# Edits to a minibinder against a Limnobacter glyoxalase-family protein

The target was a glyoxalase/bleomycin resistance protein/dioxygenase from Limnobacter.

Target sequence: MTEPIMKRPEIMCSYLNFDGNCEEAMAAYADALDGELECCMYFEGSDAENHVPDHWHGKVLHAQLKIGPWTLMACDAPPGMYTKPQGMHVQITVDNAADAEKIYAALSKGGTVTMKLERTFWAERFGMWVDRFGIPWMINFQGDVQ

Starting minibinder: SISPEDEAAIKALVRQVIDVILIRIFDDADLTPEERKRLFSSLQQAKVIYFLPNPSQLDAVEEILETLDAIAGGRSPEIARLLDEARALKRRLQ

Predicted starting complex, target first:
């Protein structure tokens, strides 16, 4: 007896919360991952603008970054709602060492390396870090490891 | 599937809901931690509906507006108008 076919989600991606630096973070990700910001909605850019304090101008209500076929979404958490992400990583797989080295160098700068980018028993390059905006990442280039 | 006109109508309604939520978040200094958490959840839900509009989500829009009304003490003409608009749109699309 065959299993019924389950309807697939229309989209599945990470939604990242930042502590006020979402725009800078998403720009850095766009640059490092050769992505494009598709939209960026600001707190002050709405009909509520007169109610948004000056120090919240430029904070991001919602942003979407497209990286090839993939999407990454993010915002700045409203007052009192920020929690540092834990127990997760945004995972990147690339098909060559040069891209792994380039992305690792760009996104680990100013952050904390938790596993240095190097050869492992399962991958020609594997690395893990927390970036300067608080997001944990991992990158994998499996290559010809058997 | 929904027509572009129906999609736009849902987005326009939900954009106004987002704005009401933002006003409460920034203007109401007396929000309890529980009320603030409910507003944040409502904001995240409204953002999802705005970017992926679907008539089946209009029940959620009504629920969001009822939550906002309760936090505001039950006497906001703007929330009442948005509730009427959401109900009219729900009748047309569901």
């Amino acid at each position: 007896m065959t299993e019924p076919i389950m309807k697939r989600p229309e989209i599945m991606c990470s939604y990242l919360n930042f502590d006020g630096n979402c725009e800078e973070a998403m720009a850095a990700y766009a640059d490092a991952l050769d992505g494009e910001l598709e939209c960026c909605m600001y707190f002050e850019g709405s009909d509520a603008e007169n109610h948004v304090p000056d120090h919240w101008h430029g904070k991001v209500l919602h942003a979407q970054l497209k990286i090839g076929p993939w999407t990454l979404m993010a915002c700045d958490a409203p007052p009192g709602m920020y929690t540092k992400p834990q127990g997760m990583h945004v995972q990147i797989t690339v098909d060559n060492a040069a891209d792994a080295e380039k992305i690792y160098a760009a996104l680990s700068k100013g952050g904390t390396v938790t596993m240095k980018l190097e050869r492992t028993f399962w991958a020609e390059r594997f690395g893990m870090w927390v970036d300067r905006f608080g997001i944990p990442w991992m990158i994998n280039f499996q290559g010809d490891v058997q | 599937s929904i027509s572009p006109e129906d999609e736009a109508a849902i987005k326009a309604l939900v954009r106004q809901v987002i704005d009401v939520i933002l006003i409460r978040i920034f203007d109401d200094a007396d929000l309890t931690p529980e009320e603030r958490k409910r507003l944040f959840s409502s904001l995240q839900q409204a953002k999802v509906i705005y970017f992926l509009p679907n008539p089946s989500q209009l029940d959620a829009v009504e629920e969001i507006l009822e939550t906002l009304d309760a936090i505001a003490g039950g006497r906001s003409p703007e929330i009442a108008r948005l509730l009427d608009e959401a109900r009219a749109l729900k009748r047309r699309l569901q």

Every structure and every verdict on binding came from a computed prediction of the interface, not from measurement.

## Round 1: Leu22Gly, Ile23Pro, Phe40Gln and Gln44Arg

Together, Leu22Gly, Ile23Pro, Phe40Gln and Gln44Arg were predicted to be strongly deleterious relative to the starting design, the initial template. The variant could not be placed reliably on the target. In the template, binder Leu22 in helix 1 had packed against target Phe43 and Leu61, and binder Ile23 against target Ala48 and His51. In helix 2, binder Phe40 had met target Pro78 and Met81, while binder Gln44 only grazed the surface. Lost hydrophobic packing and the helix-breaking tendencies of glycine and proline were plausible causes, but could not be separated.

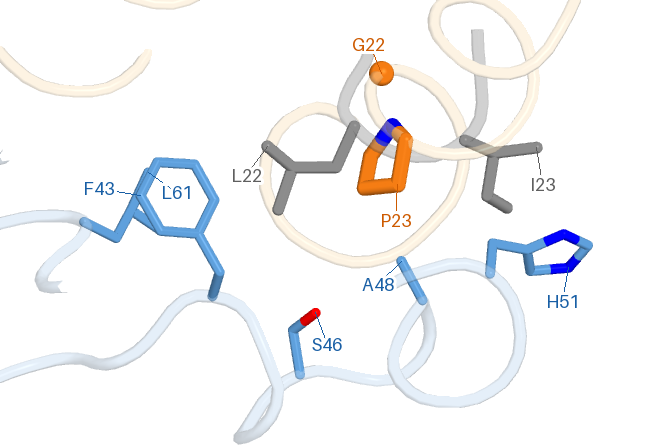
Leu22Gly and Ile23Pro overlaid on the template's pose near target Phe43, Ala48, His51 and Leu61, with old side chains gray, new ones orange and target residues blue. Here and below, any dashes link polar atoms that lie close in one sampled model; some don't hold up in repeat predictions, and the text doesn't count them.

## Round 2: Asp19Glu

Asp19Glu, in helix 1, was predicted to be neutral, and the template was kept. The longer side chain lost a hydrogen bond to target Ser46, reached target Ala48 and stayed near the like charge of target Asp47. Binder Arg15 gained a salt bridge to that aspartate but left target Met41. These and other small shifts may have cancelled out.

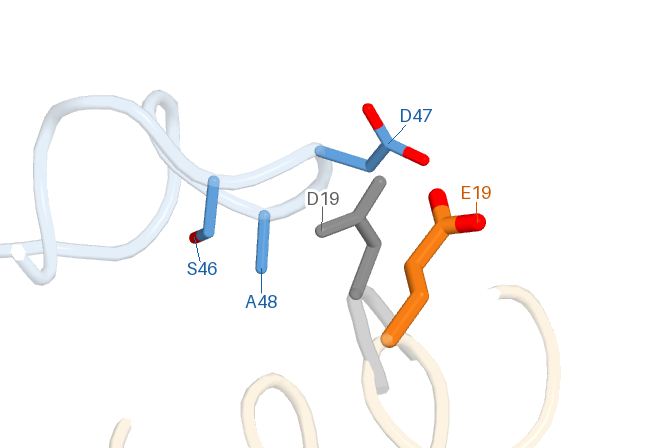
Asp19Glu beside target Ser46, Asp47 and Ala48.

## Round 3: Phe26His and Leu52Phe

The pairing of Phe26His with Leu52Phe was predicted to be severely deleterious and was discarded. No dependable model of the complex emerged. Binder Phe26, in helix 1, had nestled among target Phe43, Val52, Pro53, Trp56 and Pro79, whereas the binder's loop residue Leu52 only brushed target Ile11. A polar histidine in that hydrophobic pocket was the likelier problem, although neither edit was tested alone.

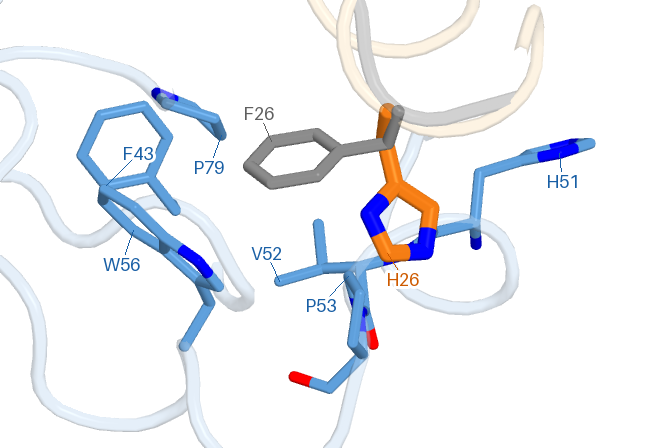
Phe26His overlaid on the template's pose among target Phe43, Val52, Pro53, Trp56 and Pro79.

## Round 4: Leu22Ile

Leu22Ile was predicted to be beneficial, and the variant became the template. Isoleucine preserved the packing against target Phe43 and Leu61 and added target Ala48. The two side chains are equal in size, so branching closer to the backbone probably gave a better fit to this nonpolar patch.

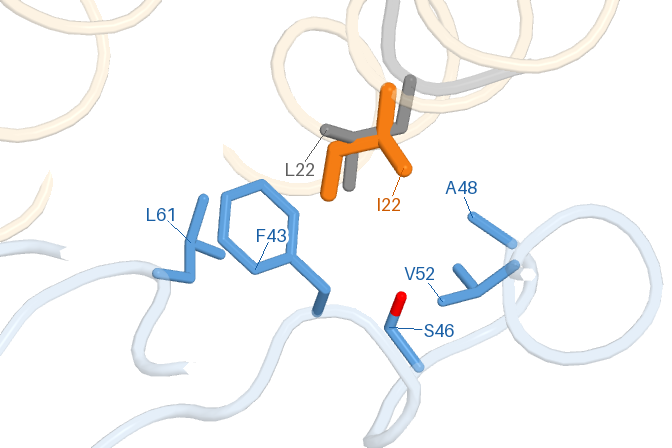
Leu22Ile with target Phe43, Ala48 and Leu61.

## Round 5: Phe51Leu

The effect of Phe51Leu, in helix 2, was predicted to be neutral, so the template stood. The ring had covered target strand residues Cys39, Met41, His62 and Gln64. Leucine retained only His62, and binder Lys47 lost its packing against that histidine. The contacts did not explain why so much could be given up at no evident cost.

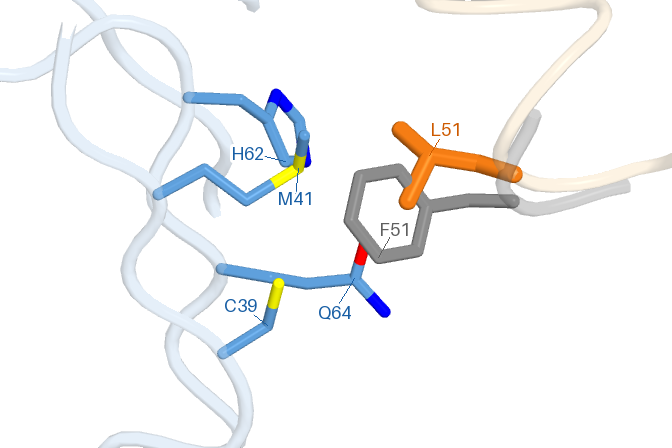
Phe51Leu facing target Cys39, Met41, His62 and Gln64.

## Round 6: Val48Ile and Glu66Leu

Made together, Val48Ile and Glu66Leu were predicted to be beneficial, and both entered the template. Binder Val48 in helix 2 had made no consistent target contact, but isoleucine, one carbon larger, reached target Tyr15. Binder position 66, in helix 3, lacked steady contact before and after. The added packing offered the more direct explanation, though an effect of Leu66 on the binder's own fold could not be excluded.

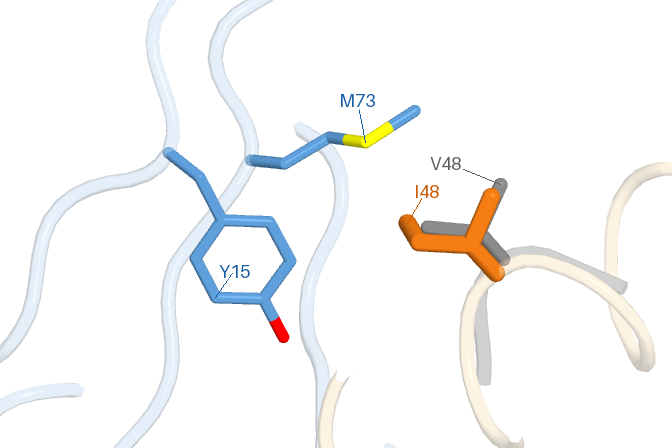
Val48Ile near target Tyr15 and Met73.

## Round 7: Lys37Phe

Lys37Phe, in helix 2, was predicted to be neutral and was not adopted. Lysine and phenylalanine alike only skimmed target Met81. This position seemed too peripheral for an aromatic ring to add useful packing.

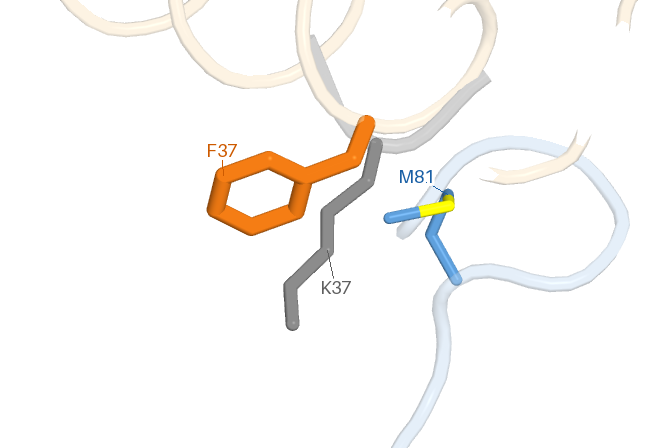
Lys37Phe next to target Met81.

## Round 8: Phe26Leu

On its own, Phe26Leu was predicted to be deleterious, leaving the template unchanged. Leucine still touched target Pro53, Trp56 and Pro79 but no longer reached target Phe43 or Val52. Binder Ile22 and Ile23 both lost target Ala48, and binder Asp27 lost its hydrogen bond to target His51. Hydrophobicity alone appeared insufficient, with the larger, flat ring needed to fill the pocket.

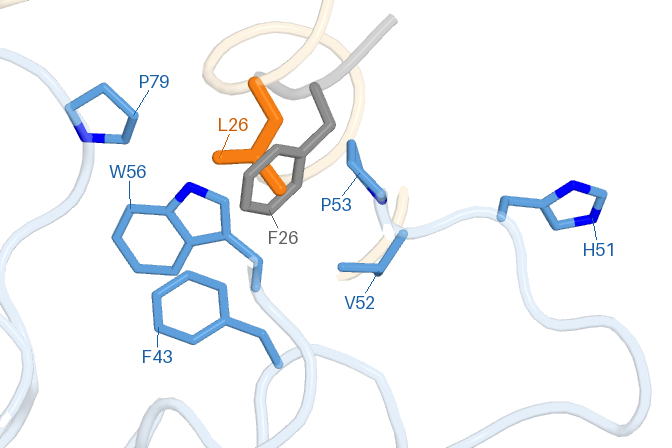
Phe26Leu among target Phe43, His51, Val52, Pro53, Trp56 and Pro79.

## Round 9: Gln57Lys and Ser76Asp

The combination of Gln57Lys and Ser76Asp was predicted to be neutral, and the template was retained. Neither original residue had engaged the target consistently. Binder Lys57, in helix 3, formed a salt bridge with target Glu10, and binder Arg15 picked up target Met41, while the binder's loop residue Asp76 added no stable contact. Salt bridges at an interface's edge compete with water, which may explain the lack of gain.

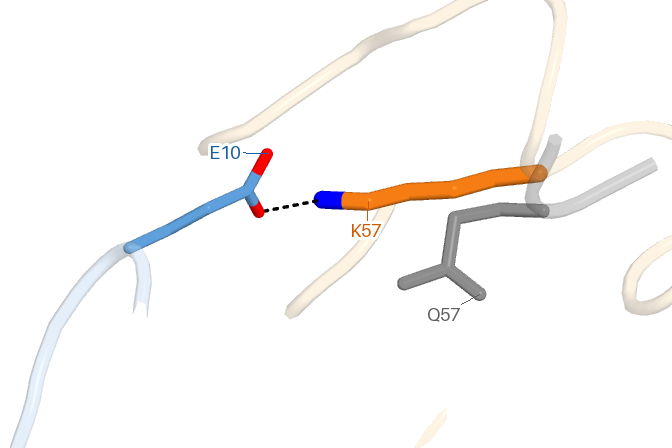
Gln57Lys with target Glu10.

## Round 10: Ser41Ala and Gln57Lys

With Ser41Ala as its partner, Gln57Lys was again predicted to be neutral, and the pair was set aside. Binder position 41, in helix 2, made no lasting contact as either residue. The salt bridge to target Glu10 returned, binder Arg15 met target Met41, and binder Ile48 reached target Met73, all without evident benefit.

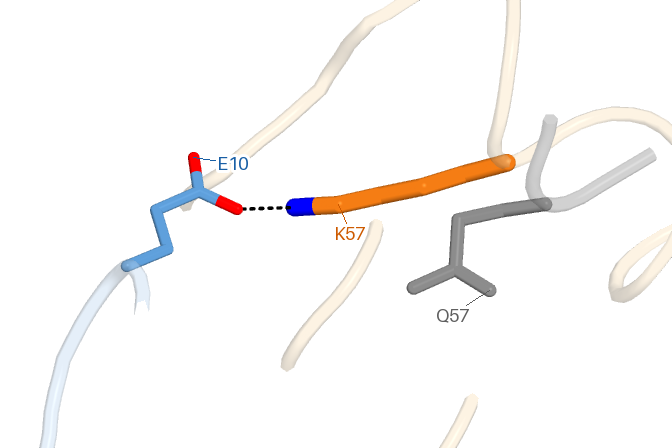
Gln57Lys opposite target Glu10.

## Round 11: Lys47Trp

Lys47Trp, in helix 2, was predicted to be deleterious and was dropped. Lysine had hydrogen-bonded to target Tyr15 and to the backbone of target Leu61. Tryptophan packed against target Met41, Leu61 and His62 but made neither bond. Binder Ile25 and Phe40 gained packing, yet binder Arg15 and Asp19 lost hydrogen bonds to target Ser46, and binder Tyr50 lost target Met41. The extra bulk apparently could not replace a slender side chain with a well-placed hydrogen-bond donor.

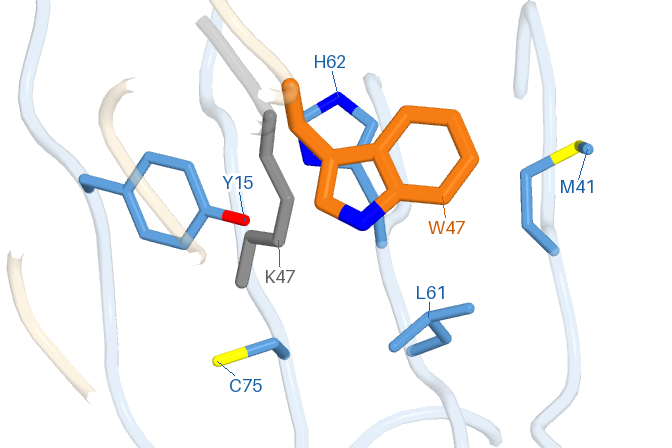
Lys47Trp against target Tyr15, Met41, Leu61 and His62.

## Round 12: Ile23Ser, Phe40Val, Phe51Ser and Asn54Tyr

As a set, Ile23Ser, Phe40Val, Phe51Ser and Asn54Tyr were predicted to be highly deleterious and were rejected. The binding arrangement could not be resolved with confidence. The first three edits shrank side chains that had packed at separate target sites: Ala48 and His51, Pro78 and Met81, and Cys39, Met41 and His62. The binder's loop residue Asn54 had only marginal contact with target Glu10. Cumulative loss of packing was a reasonable explanation, with no single edit identifiable as the cause.

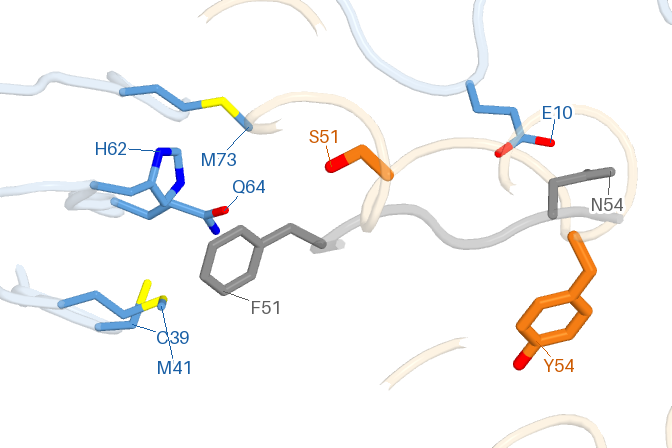
Phe51Ser and Asn54Tyr overlaid on the template's pose near target Glu10, Cys39, Met41 and His62.

## Round 13: Arg15Val, Phe26Thr, Arg36Met and Phe40Met

The variant carrying Arg15Val, Phe26Thr, Arg36Met and Phe40Met was predicted to be strongly deleterious and went no further. It yielded no credible bound model. Binder Arg15, in helix 1, had hydrogen-bonded to target Ser46, and binder Arg36, in helix 2, had lightly touched target Pro79 and Met81. Both binder phenylalanines had supplied hydrophobic packing. Given the result with leucine, a small, polar threonine at binder position 26 probably contributed, but its share was unknown.

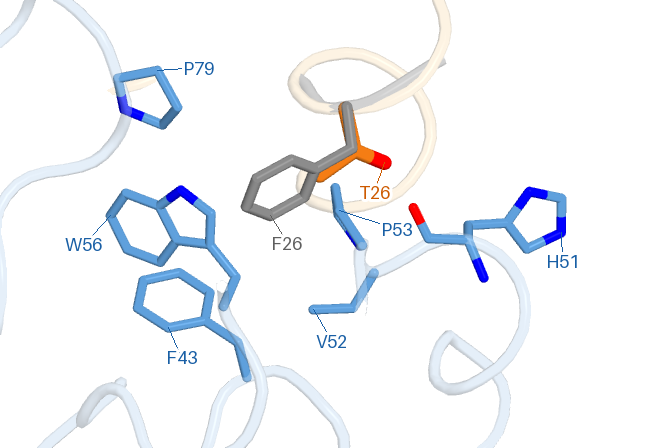
Phe26Thr overlaid on the template's pose among target Phe43, Val52, Pro53, Trp56 and Pro79.

## Round 14: Phe26Met

Phe26Met was predicted to be deleterious, so phenylalanine stayed in the template. Methionine kept target Phe43, Pro53, Trp56 and Pro79 but missed target Val52, as leucine had. Binder Arg15 traded its hydrogen bond to target Ser46 for packing against target Met41. A flexible chain seemed able to reach most of the pocket without filling it as the rigid ring did.

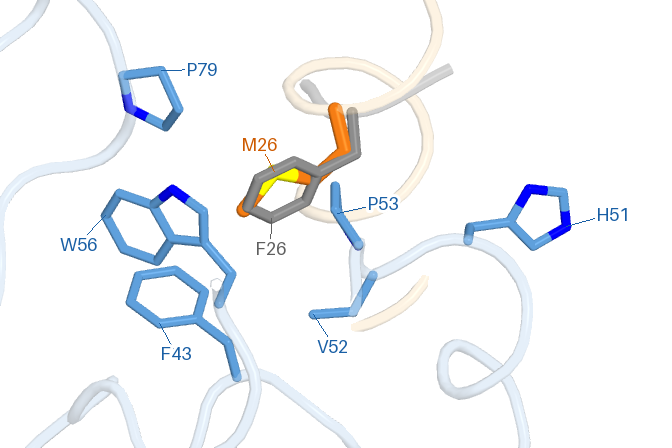
Phe26Met among target Phe43, Val52, Pro53, Trp56 and Pro79.

## Round 15: Pro33Glu and Gln57Lys

Introducing Pro33Glu alongside Gln57Lys was predicted to be neutral, and the template remained in place. Binder position 33, in helix 2, had no persistent target contact with either side chain. Binder Lys57 once more paired with target Glu10, reinforcing the inference that this salt bridge was worth little by itself.

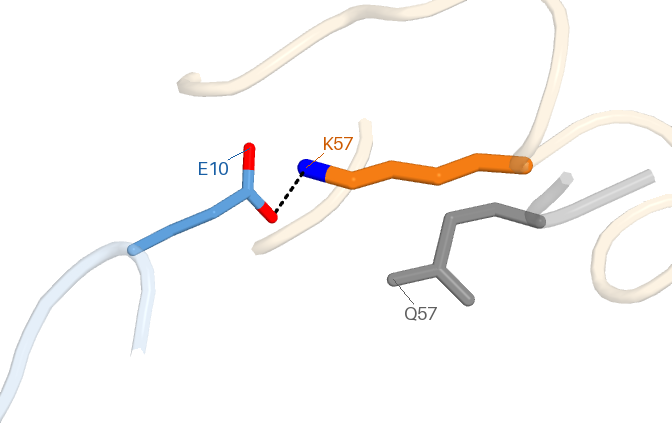
Gln57Lys beside target Glu10.

## Round 16: Tyr50Val

Tyr50Val, in helix 2, was predicted to be deleterious and was not carried forward. Tyrosine had rested against target Met41, whereas valine made no steady contact. Methionine packs well against aromatic rings, and the short valine probably could not span the gap.

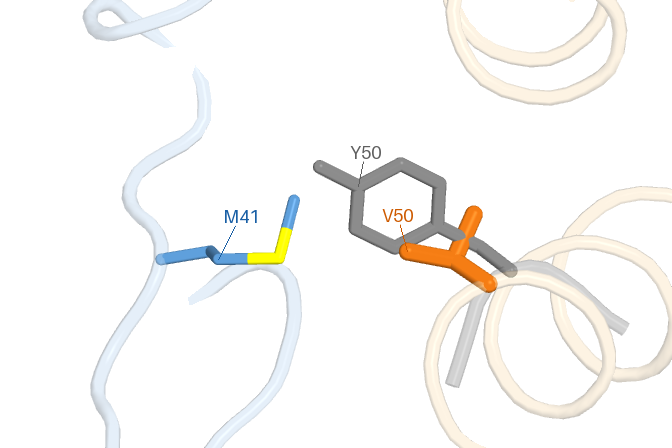
Tyr50Val near target Met41.

## Round 17: Arg24Met, Pro33Glu, Leu52Tyr and Gln57Lys

Jointly, Arg24Met, Pro33Glu, Leu52Tyr and Gln57Lys were predicted to be beneficial, and all four entered the template. Where binder Leu52 had only brushed target Ile11, tyrosine packed against both Ile11 and Met73. Binder Lys57 bridged to target Glu10, binder Arg15 gained target Met41, and binder Ile48 gained target Met73. Binder positions 24, in helix 1, and 33 remained without steady contact.

Pro33Glu with Gln57Lys had been predicted to be neutral on the same template, which pointed toward the other two edits. Tyr52 was the more plausible contributor because its ring covered additional hydrophobic surface, but it was never isolated from Met24.

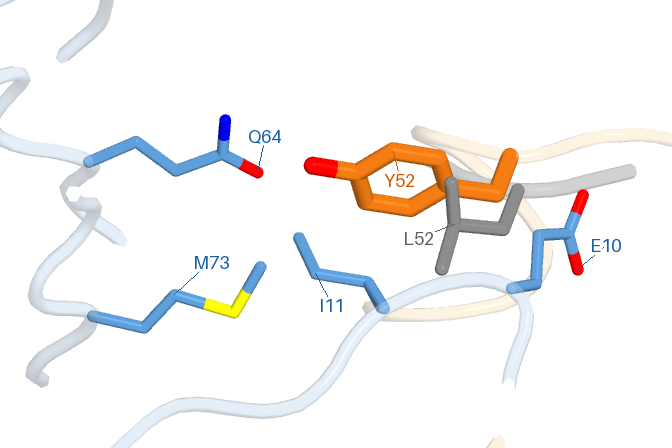
Leu52Tyr with target Glu10, Ile11, Gln64 and Met73.

## The best design

The round 17 variant was the best overall, with a confidently modelled interface and much better predicted binding than the starting design. It carried Leu22Ile, Arg24Met, Pro33Glu, Val48Ile, Leu52Tyr, Gln57Lys and Glu66Leu.

Final sequence: SISPEDEAAIKALVRQVIDVIIIMIFDDADLTEEERKRLFSSLQQAKIIYFYPNPSKLDAVEEILLTLDAIAGGRSPEIARLLDEARALKRRLQ

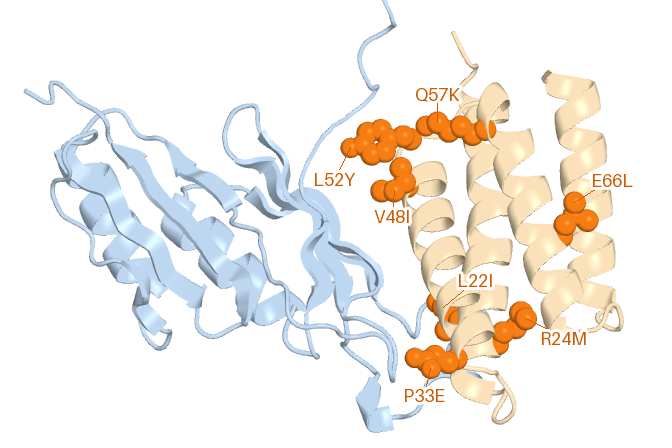
The final complex, with the target pale blue, the binder pale orange and side chains that differ from the start as orange spheres.

## What the predictions favored against this target

The predictions favored a largely hydrophobic interface carried by binder helices 1 and 2. At binder position 26, phenylalanine suited the pocket of target Phe43, Val52, Pro53, Trp56 and Pro79 better than leucine or methionine. Isoleucine was preferred to leucine at binder position 22, against target Phe43, Ala48 and Leu61. Binder position 47 favored lysine, hydrogen-bonding to target Tyr15 and the Leu61 backbone, over tryptophan. Binder position 50 favored tyrosine, which reached target Met41, over valine.

Binder Ile48 and Tyr52 extended the packing toward target Ile11 and Met73, although each was supported only as part of a combination. Binder Ile23 and Phe40 also appeared worth keeping, on the indirect evidence of multiple edits. Binder position 51 tolerated leucine, and neither a ring at binder position 37 nor a salt bridge to target Glu10 brought a clear predicted gain.

The predictions argued against shrinking binder Phe26 or Tyr50, giving up the hydrogen bonds of binder Lys47 for bulk, and replacing several packed hydrophobic side chains at once with small, polar or helix-breaking residues.